Designing a nanobody against bacterial acyl carrier protein

The surface this nanobody covers on bacterial acyl carrier protein consists of a largely hydrophobic helical face and a neighbouring stretch of loop, edged by glutamates and an arginine. The nanobody meets it with a long CDR3, helped by CDR1, CDR2 and several framework side chains.

Target sequence: MGRKITFEEFRRIIAEELDVDESQVVPEASFVEDLLADSIRLVEMMLRLEEMGITIPVDVAWEVRTVGDAYRFYAEQVGGRTGP

Starting nanobody: EVQLVESGGGVVQPGRSLRLSCAASGFTLSDDEMHWVRQAPGKGLEWIGNIDKGGTKNYNPSLKSLVTISRDDSTNTLYLQMNSLRAEDTAIYYCARLGLYDGDGGESIFMLSWGKGTLVTVSS

Folding the sequences together gives this model.
């Protein structure tokens, strides 16, 4: 039962962890400039995602600007395993 | 090339103290925020705390009384002191580097690097 969470589920998690309204969490929103995430919140958000089975590469630096970037990186990890 | 190497893990008895080290190479520790995280068997990652570029420290409130983070700039080494260890502190402990910098067009980007971890087992 491999499951890729939807973007809507992903944005809801981000809104909860960053304590912002879901309507602010659009694909073009910058974590730092638009959602005003500080470094502790960014780390906590990534930990929350890992707990939900949203795997973050530990050995690879993430260069992330926007919510859409983050979801794309996640989706690319899962995408190769989704189809027959 | 950037490397983070954790060490100091091992088997310890409950109630004892242990100091973990994170040796950094390829960058200067004080130029970035440094974090400690851990992962207990079968669990997700748990944030322990950080030390920022200015030396200010922040801790997970649930662990604040048990841990201390420090940095030795002369040896480019990050430390995690853990006291009164309990069985639930058994985990792989990782140090992490968080960098924030401007991209083209003025937008901030962030980057996170992790070491390979050091195992701490708290057992009688």
């Amino acid at each position: 039962m491999g499951r890729k969470i939807t973007f809507e589920e992903f944005r809801r998690i981000i809104a909860e962890e960053l304590d912002v309204d879901e309507s602010q969490v659009v694909p073009e929103a910058s974590f730092v400039e638009d959602l005003l995430a500080d470094s502790i919140r960014l780390v906590e958000m990534m930990l929350r995602l890992e707990e939900m089975g949203i795997t973050i590469p530990v050995d690879v630096a993430w260069e992330v600007r926007t919510v859409g970037d983050a979801y794309r990186f996640y989706a690319e990890q899962v995408g190769g395993r989704t189809g027959p | 090339e950037v490397q983070l190497v954790e060490s100091g893990g091992g088997v310890v008895q409950p109630g004892r103290s242990l100091r973990l080290s994170c040796a950094a190479s390829g960058f200067t520790l004080s130029d970035d925020e440094m974090h400690w995280v851990r992962q207990a068997p079968g669990k997700g990652l748990e944030w322990i705390g950080n030390i920022d570029k200015g030396g200010t420290k922040n801790y997970n409130p649930s662990l604040k009384s048990l841990v201390t983070i420090s940095r030795d700039d002369s040896t480019n080494t990050l430390y995690l002191q853990m006291n009164s260890l309990r069985a639930e502190d058994t985990a792989i402990y990782y140090c992490a580097r968080l960098g924030l910098y401007d991209g083209d067009g003025g937008e901030s980007i962030f980057m996170l690097s992790w070491g390979k971890g050091t195992l701490v087992t708290v057992s009688s």

All structures and binding outcomes here are computed predictions, not measurements. Each design is made from, and compared with, the best one so far, called the incumbent. Substituted residues always belong to the binder, and their partners are marked as the target's.

1. Ile109Ser replaces a CDR3 isoleucine that rests against target Arg65. The model says the substitution strengthens the interface. Ser109 keeps the Arg65 contact and adds a hydrogen bond to target Glu63, so a small hydroxyl probably suits this charged edge better than a branched hydrocarbon. Contacts also change elsewhere: binder Gln39 gains a hydrogen bond to target Glu51, while binder Leu112 loses its backbone bond to target Trp62. This design becomes the incumbent.

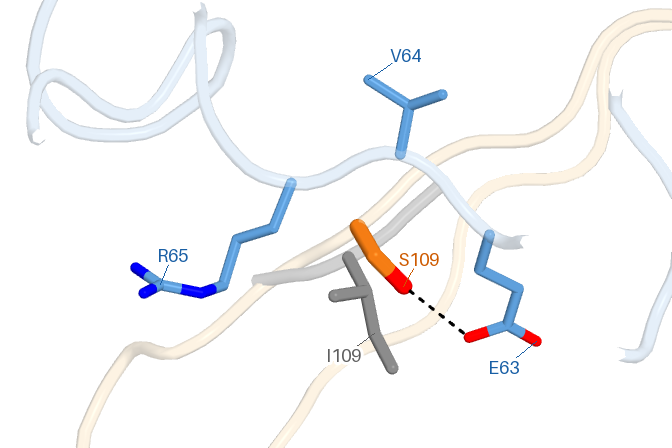
Ile109Ser, with the old side chain in gray, the new one in orange, and target Glu63, Val64 and Arg65 in blue. Throughout, dashed lines are the polar contacts of just the one model drawn; the discussion ignores those that don't recur across predictions.

2. His35Met, Asn50Glu, Ser108Ile and Ser109Lys span all three CDRs. His35 lies against target Ser39 and Val43, Asn50 grazes target Ser39, and the two serines hydrogen-bond to target Glu33 and Glu63, respectively. After these substitutions, predicted affinity is lower. No reliable pose emerges, so the loss of the serine hydroxyls is only a possible cause.

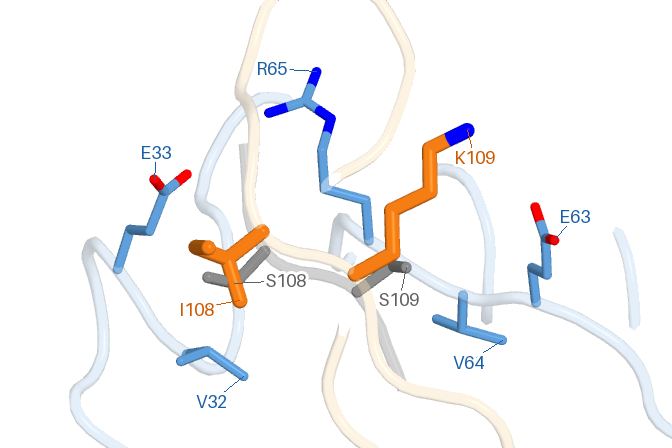
Ser108Ile and Ser109Lys beside target Val32, Glu33, Glu63 and Arg65.

3. Tyr101Thr, Glu107Asp, Ser108Asp and Phe110Trp all fall in CDR3. Tyr101 touches target Glu63, Glu107 touches target Arg65, and Ser108 bonds to target Glu33, while Phe110 nestles among target Phe31, Leu42, Met46 and Val64. The variant's modelled grip loosens, and its placement is uncertain. Tryptophan may be too large for that hydrophobic pocket, and Asp108 may repel target Glu33.

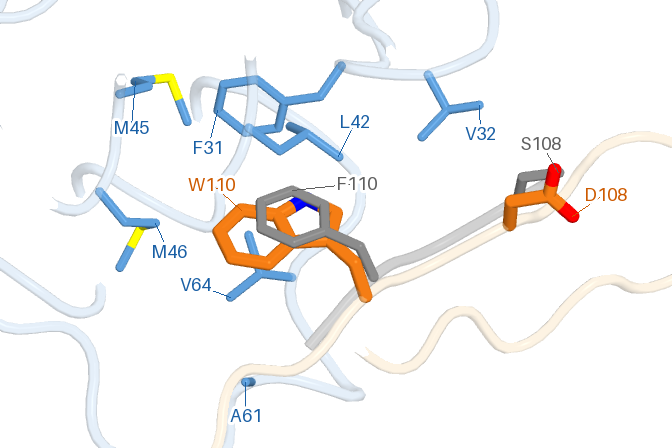
Phe110Trp and Ser108Asp with target Phe31, Val32, Leu42, Met46 and Val64.

4. Leu98Gln, Leu100Thr, Glu107Arg and Phe110Leu again change the residues facing target Arg65 and the pocket, along with two CDR3 leucines. Leu98 covers target Ser39, Leu42 and Val43, and Leu100 brushes target Val32 and Leu42. Relative to the incumbent, computed affinity decreases sharply. There is no dependable structure to inspect, but reduced hydrophobic burial and an arginine facing another arginine are both plausible costs.

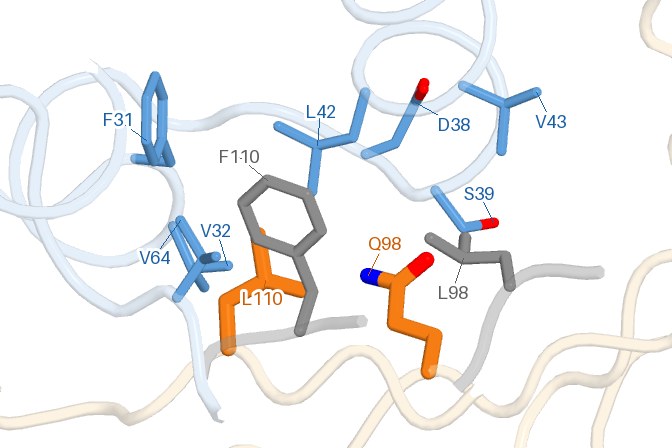
Phe110Leu and Leu98Gln with target Phe31, Ser39, Leu42, Val43 and Val64.

5. Asp32Phe, Glu107Gly, Ser109Tyr and Met111Ser alter a CDR1 residue with no steady partner and three CDR3 residues that meet target Arg65, Glu63 and Asp59. Predicted binding moves in neither direction to any clear degree. Tyr109 lies along target Glu63, Val64 and Arg65, Gly107 and Ser111 make only glancing contact, and Phe32 finds no partner. The tyrosine's packing may offset the lost hydrogen bond and trimmed side chains. The incumbent stays.

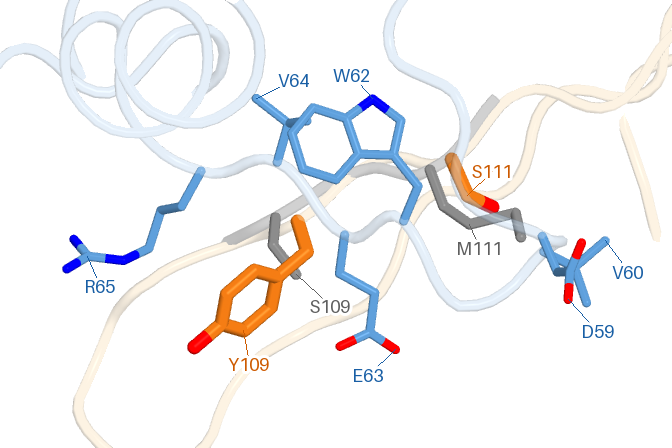
Ser109Tyr and Met111Ser near target Asp59, Trp62, Glu63 and Arg65.

6. Tyr101Phe, Gly106Tyr, Ser108Arg and Ser109Tyr concern two target glutamates: Glu63, contacted by binder Tyr101 and Ser109, and Glu33, bonded by binder Ser108 and skimmed by Gly106. The prediction reads as a loss for binding. Arg108 keeps the backbone hydrogen bond to target Glu33 but loses the side-chain one, Phe101 disengages, and Tyr109 rests on target Trp62 and Arg65. Weaker engagement of both glutamates is a likely reason.

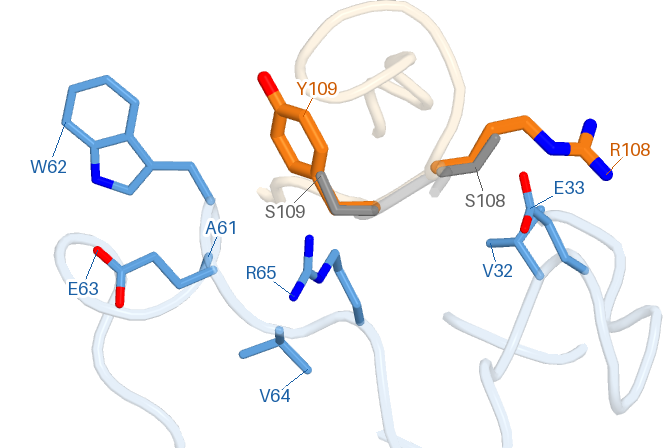
Ser108Arg and Ser109Tyr with target Val32, Glu33, Trp62, Glu63 and Arg65.

7. Glu107Tyr and Met111Ser replace residues lying against target Arg65 and Asp59, respectively. According to the model, the pair strengthens the interface. Tyr107 retains target Arg65 and extends over target Ser30 and Glu33, while Ser111 still meets target Asp59. An aromatic ring offers a broad surface and removes a negative charge near target Glu33, which may explain the gain, although neither substitution is tested alone. Both pass into the new incumbent.

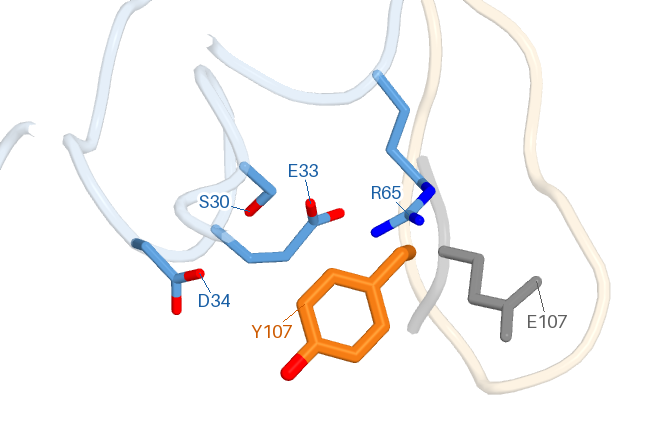
Glu107Tyr with target Ser30, Glu33, Asp34 and Arg65.

8. Gly99Ala, Leu100Ile, Tyr101Asp and Gly105Asp rework the first half of CDR3. Neither glycine has a steady partner, Leu100 skims target Val32, Ser39 and Leu42, and Tyr101 leans on target Glu63. Afterwards, expected affinity is higher. Asp105 forms a salt bridge with target Arg65, which may outweigh the awkward placement of Asp101 near the like-charged target Glu63. Binder Leu45 also gains a backbone hydrogen bond to target Glu51, and binder Asn58 reaches target Ile40. All four substitutions are carried forward.

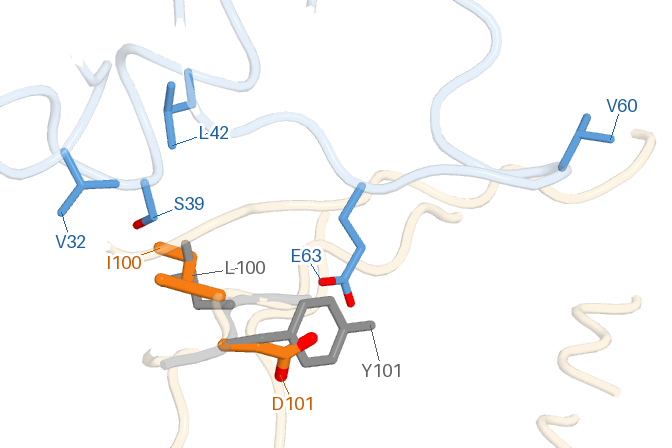
Leu100Ile and Tyr101Asp with target Val32, Ser39, Leu42 and Glu63.

9. Glu33Gln, Asn50Phe, Leu98Ser and Ser111His change three lightly engaged binder residues together with Leu98, which covers target Ser39 and Val43. The direction of predicted binding is steeply downward. The pose shifts: Gln33 hydrogen-bonds to target Ser39, Phe50 meets target Ile40 and His111 meets target Glu63, but Ser98 hardly reaches the helix. Framework Val37 and Trp47 also lose target Leu47 and Ile40, respectively. The new contacts apparently cannot replace the lost hydrophobic packing.

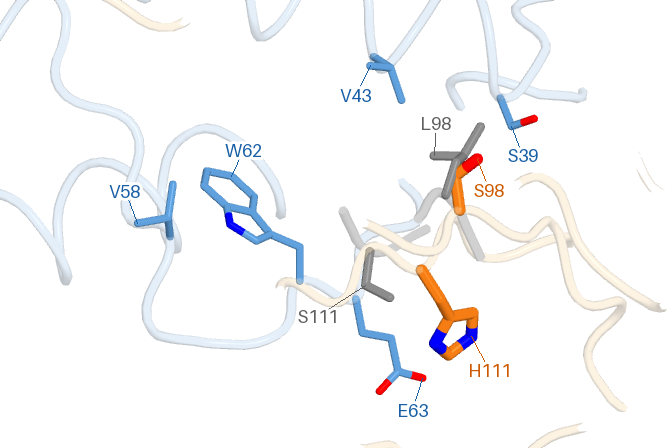
Ser111His and Leu98Ser with target Ser39, Val43, Val58 and Glu63.

10. His35Phe, Gly106Val, Ser111Gly and Ser113Asp replace the CDR1 histidine on target Val43 and three CDR3 residues that only graze the target, Ser113 doing so at target Asp59. The computed result amounts to a large loss for binding. Phe35 spreads over target Ser39, Ile40 and Val43, Asp113 has no steady partner, and binder Ser109 loses target Arg65. These modest contact changes do not explain so large a drop.

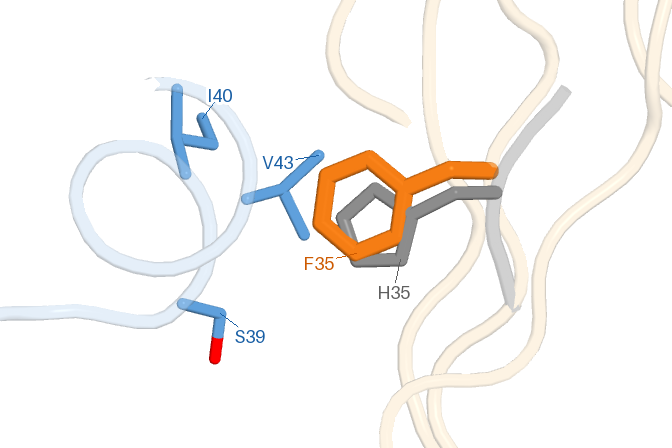
His35Phe with target Ser39, Ile40 and Val43.

11. His35Phe is now paired with Asn58Asp in CDR2, where the asparagine rests on target Ile40. The modelled grip loosens greatly. Phe35 touches target Ser39 and Val43, but Asp58 scarcely reaches target Ile40. Farther away, binder Tyr107 loses target Glu33, Phe110 loses target Met46, and Leu45 loses its bond to target Glu51. The larger ring may disturb how the nanobody sits, though Asp58 could share responsibility.

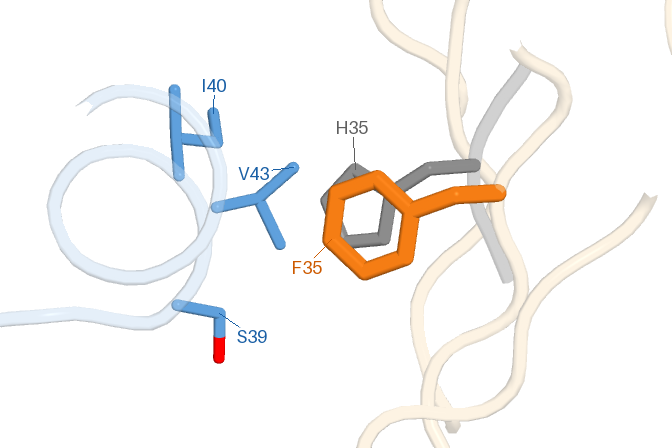
His35Phe in this design, beside target Ser39, Ile40 and Val43.

12. His35Met, Ser109Tyr, Leu112Arg and Ser113His affect contacts with target Val43, Glu63, Met46 and, faintly, Asp59, in that order. Against the incumbent, predicted affinity decreases markedly, and no trustworthy pose is found. One possible cause is the charged arginine, which would be costly to bury where leucine covers target Met46.

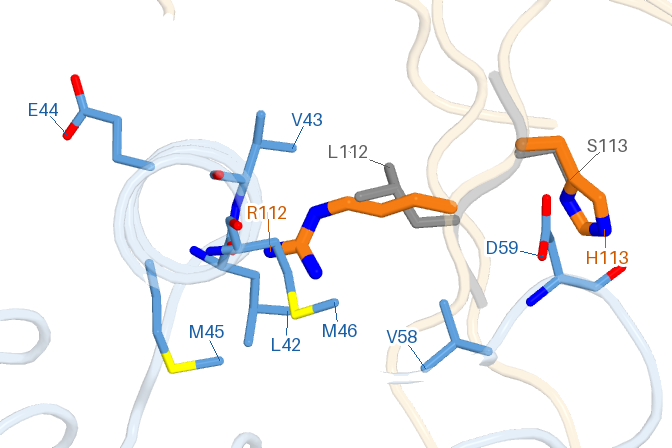
Leu112Arg and Ser113His, overlaid on the earlier design's pose, with target Val43, Met46, Val58 and Asp59.

13. Gly106His, Tyr107Val, Ser108Trp and Ser109Lys rewrite the CDR3 stretch that lies across target Ser30, Val32 and Arg65 and hydrogen-bonds to target Glu33 and Glu63. The model says they greatly weaken the interface. Trp108 and Lys109 touch target Val32 and Trp62 but make none of the serines' hydrogen bonds, Val107 only grazes target Arg65, and binder Asp105 loses its salt bridge. Bulk seems a poor replacement for this polar network.

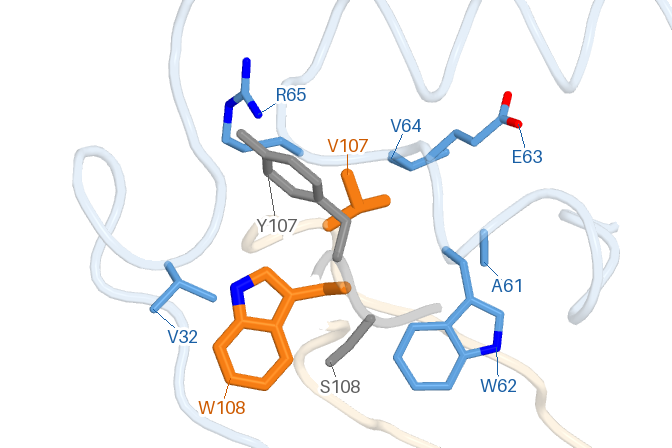
Ser108Trp and Tyr107Val, with the old binder overlaid on the new pose, near target Val32, Trp62, Glu63 and Arg65.

14. Asp102Lys reverses the charge of a CDR3 residue with no lasting target contact. After the substitution, predicted affinity is about the same. Lys102 likewise finds no partner, which suggests that charge matters little at this position. The incumbent keeps Asp102.

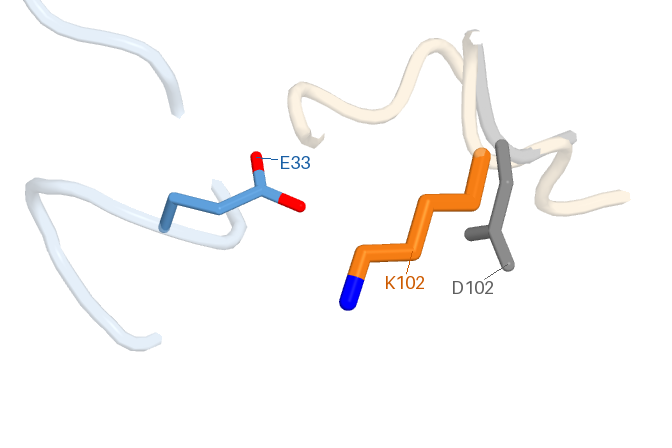
Asp102Lys shown with target Glu33.

15. Glu33Leu, Ser109Trp, Phe110Ile and Ser113Asn change the serine bonded to target Glu63, the pocket phenylalanine and two binder residues that brush target Ser39 and Asp59. The computed grip loosens considerably. Ile110 keeps the backbone hydrogen bond to target Val64 but no longer packs against that residue or target Met46. Trp109 covers target Glu63 without bonding to it, and Leu33 settles on target Ser39. A poorly filled pocket is a reasonable suspect among several.

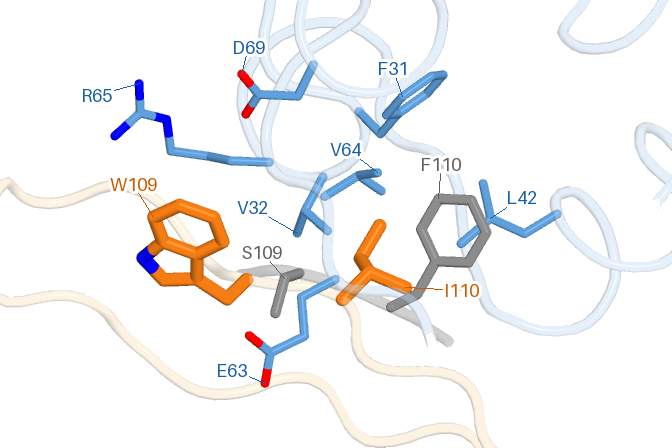
Phe110Ile and Ser109Trp with target Phe31, Leu42, Glu63, Val64 and Arg65.

16. Asp101Asn, Gly106Ala, Ser109Ala and Phe110Tyr replace the acid near target Glu63, the glycine by target Glu33, the serine bonded to target Glu63, and the pocket ring. Predicted binding heads sharply downward, leaving the pose unresolved. Any relief from charge repulsion may be outweighed by removing the hydroxyl at position 109 and adding one in a nonpolar pocket.

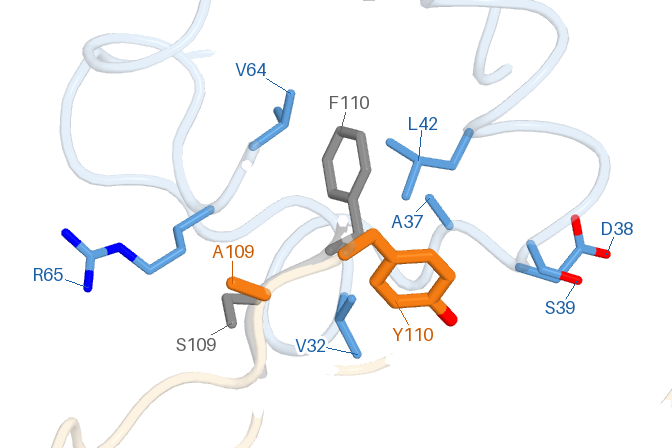
Phe110Tyr and Ser109Ala with target Val32, Leu42, Val64 and Arg65.

17. His35Ile and Gly106Asn exchange the histidine on target Val43 and the glycine that skims target Glu33. The prediction is a heavy loss for binding, with no convincing placement of the nanobody. Branched isoleucine may fit badly where a flat, polar ring sits, or CDR3 may need glycine's backbone freedom. This pair cannot separate the two explanations.

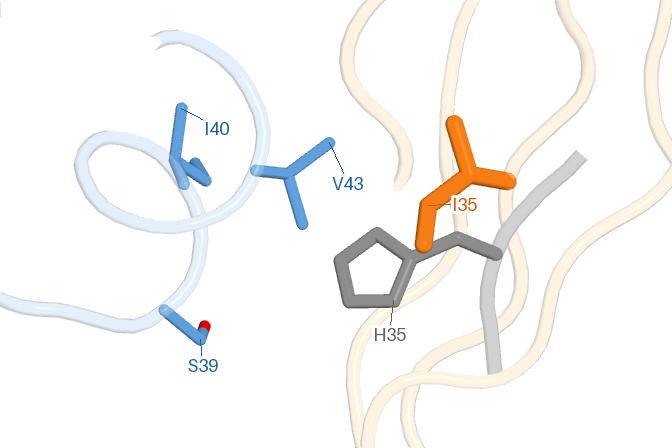
His35Ile with target Ser39, Ile40 and Val43.

18. Leu98Val, Tyr107Phe, Phe110Tyr and Leu112His alter the leucines on target Val43 and Met46, the tyrosine over target Ser30, Glu33 and Arg65, and the pocket phenylalanine. With the incumbent as reference, expected affinity decreases greatly. The pose is too uncertain to read, but shortening one hydrophobic side chain and making two others more polar plausibly weakens the centre of the interface.

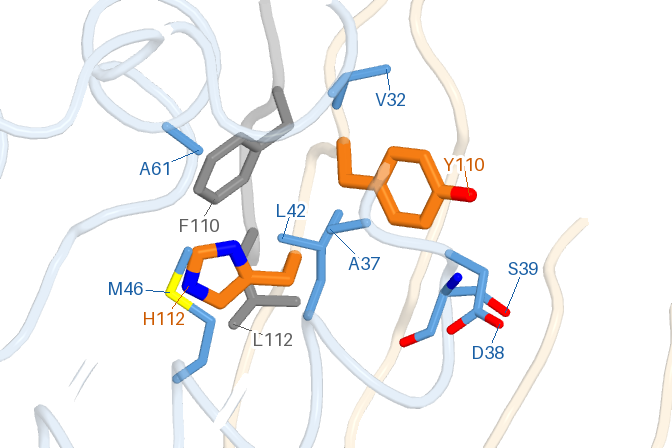
Phe110Tyr and Leu112His with target Val32, Ser39, Leu42, Met46 and Ala61.

The best design overall is design 8, which is predicted to bind far better than the starting nanobody, with moderate confidence in its modelled interface. It carries Gly99Ala, Leu100Ile, Tyr101Asp, Gly105Asp, Glu107Tyr, Ile109Ser and Met111Ser.

Final nanobody: EVQLVESGGGVVQPGRSLRLSCAASGFTLSDDEMHWVRQAPGKGLEWIGNIDKGGTKNYNPSLKSLVTISRDDSTNTLYLQMNSLRAEDTAIYYCARLAIDDGDDGYSSFSLSWGKGTLVTVSS

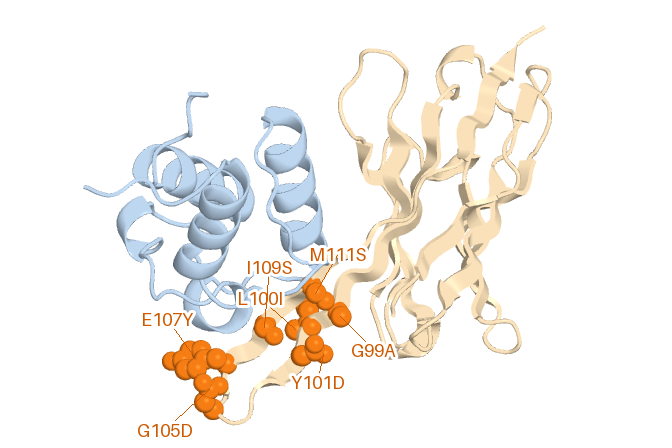
The final complex, with the target in pale blue, the binder in pale orange, and side chains that differ from the start as orange spheres.

The predictions favor a binder with a closely fitted hydrophobic centre. Phe110 fills the pocket of target Phe31, Leu42, Met46 and Val64, while Leu98 and Leu112 cover target Val43 and Met46. Framework Val37, Leu45, Trp47 and Trp114 extend this cover to target Ile40 and Leu47. Beside target Val43, histidine is favored at binder position 35, since every design with methionine, phenylalanine or isoleucine there fares worse.

At the charged edge, the predictions favor small hydrogen-bonding side chains at positions 108 and 109, where serines meet target Glu33 and Glu63, along with a tyrosine at 107 and an aspartate at 105 around target Arg65. Of these, only Ser109 is shown to help by a single substitution, and the other preferences are inferred from grouped changes. The predictions argue against resizing Phe110 or giving it a hydroxyl, putting short or polar residues at 98, putting polar or charged ones at 112, and replacing Ser108 or Gly106 with anything larger.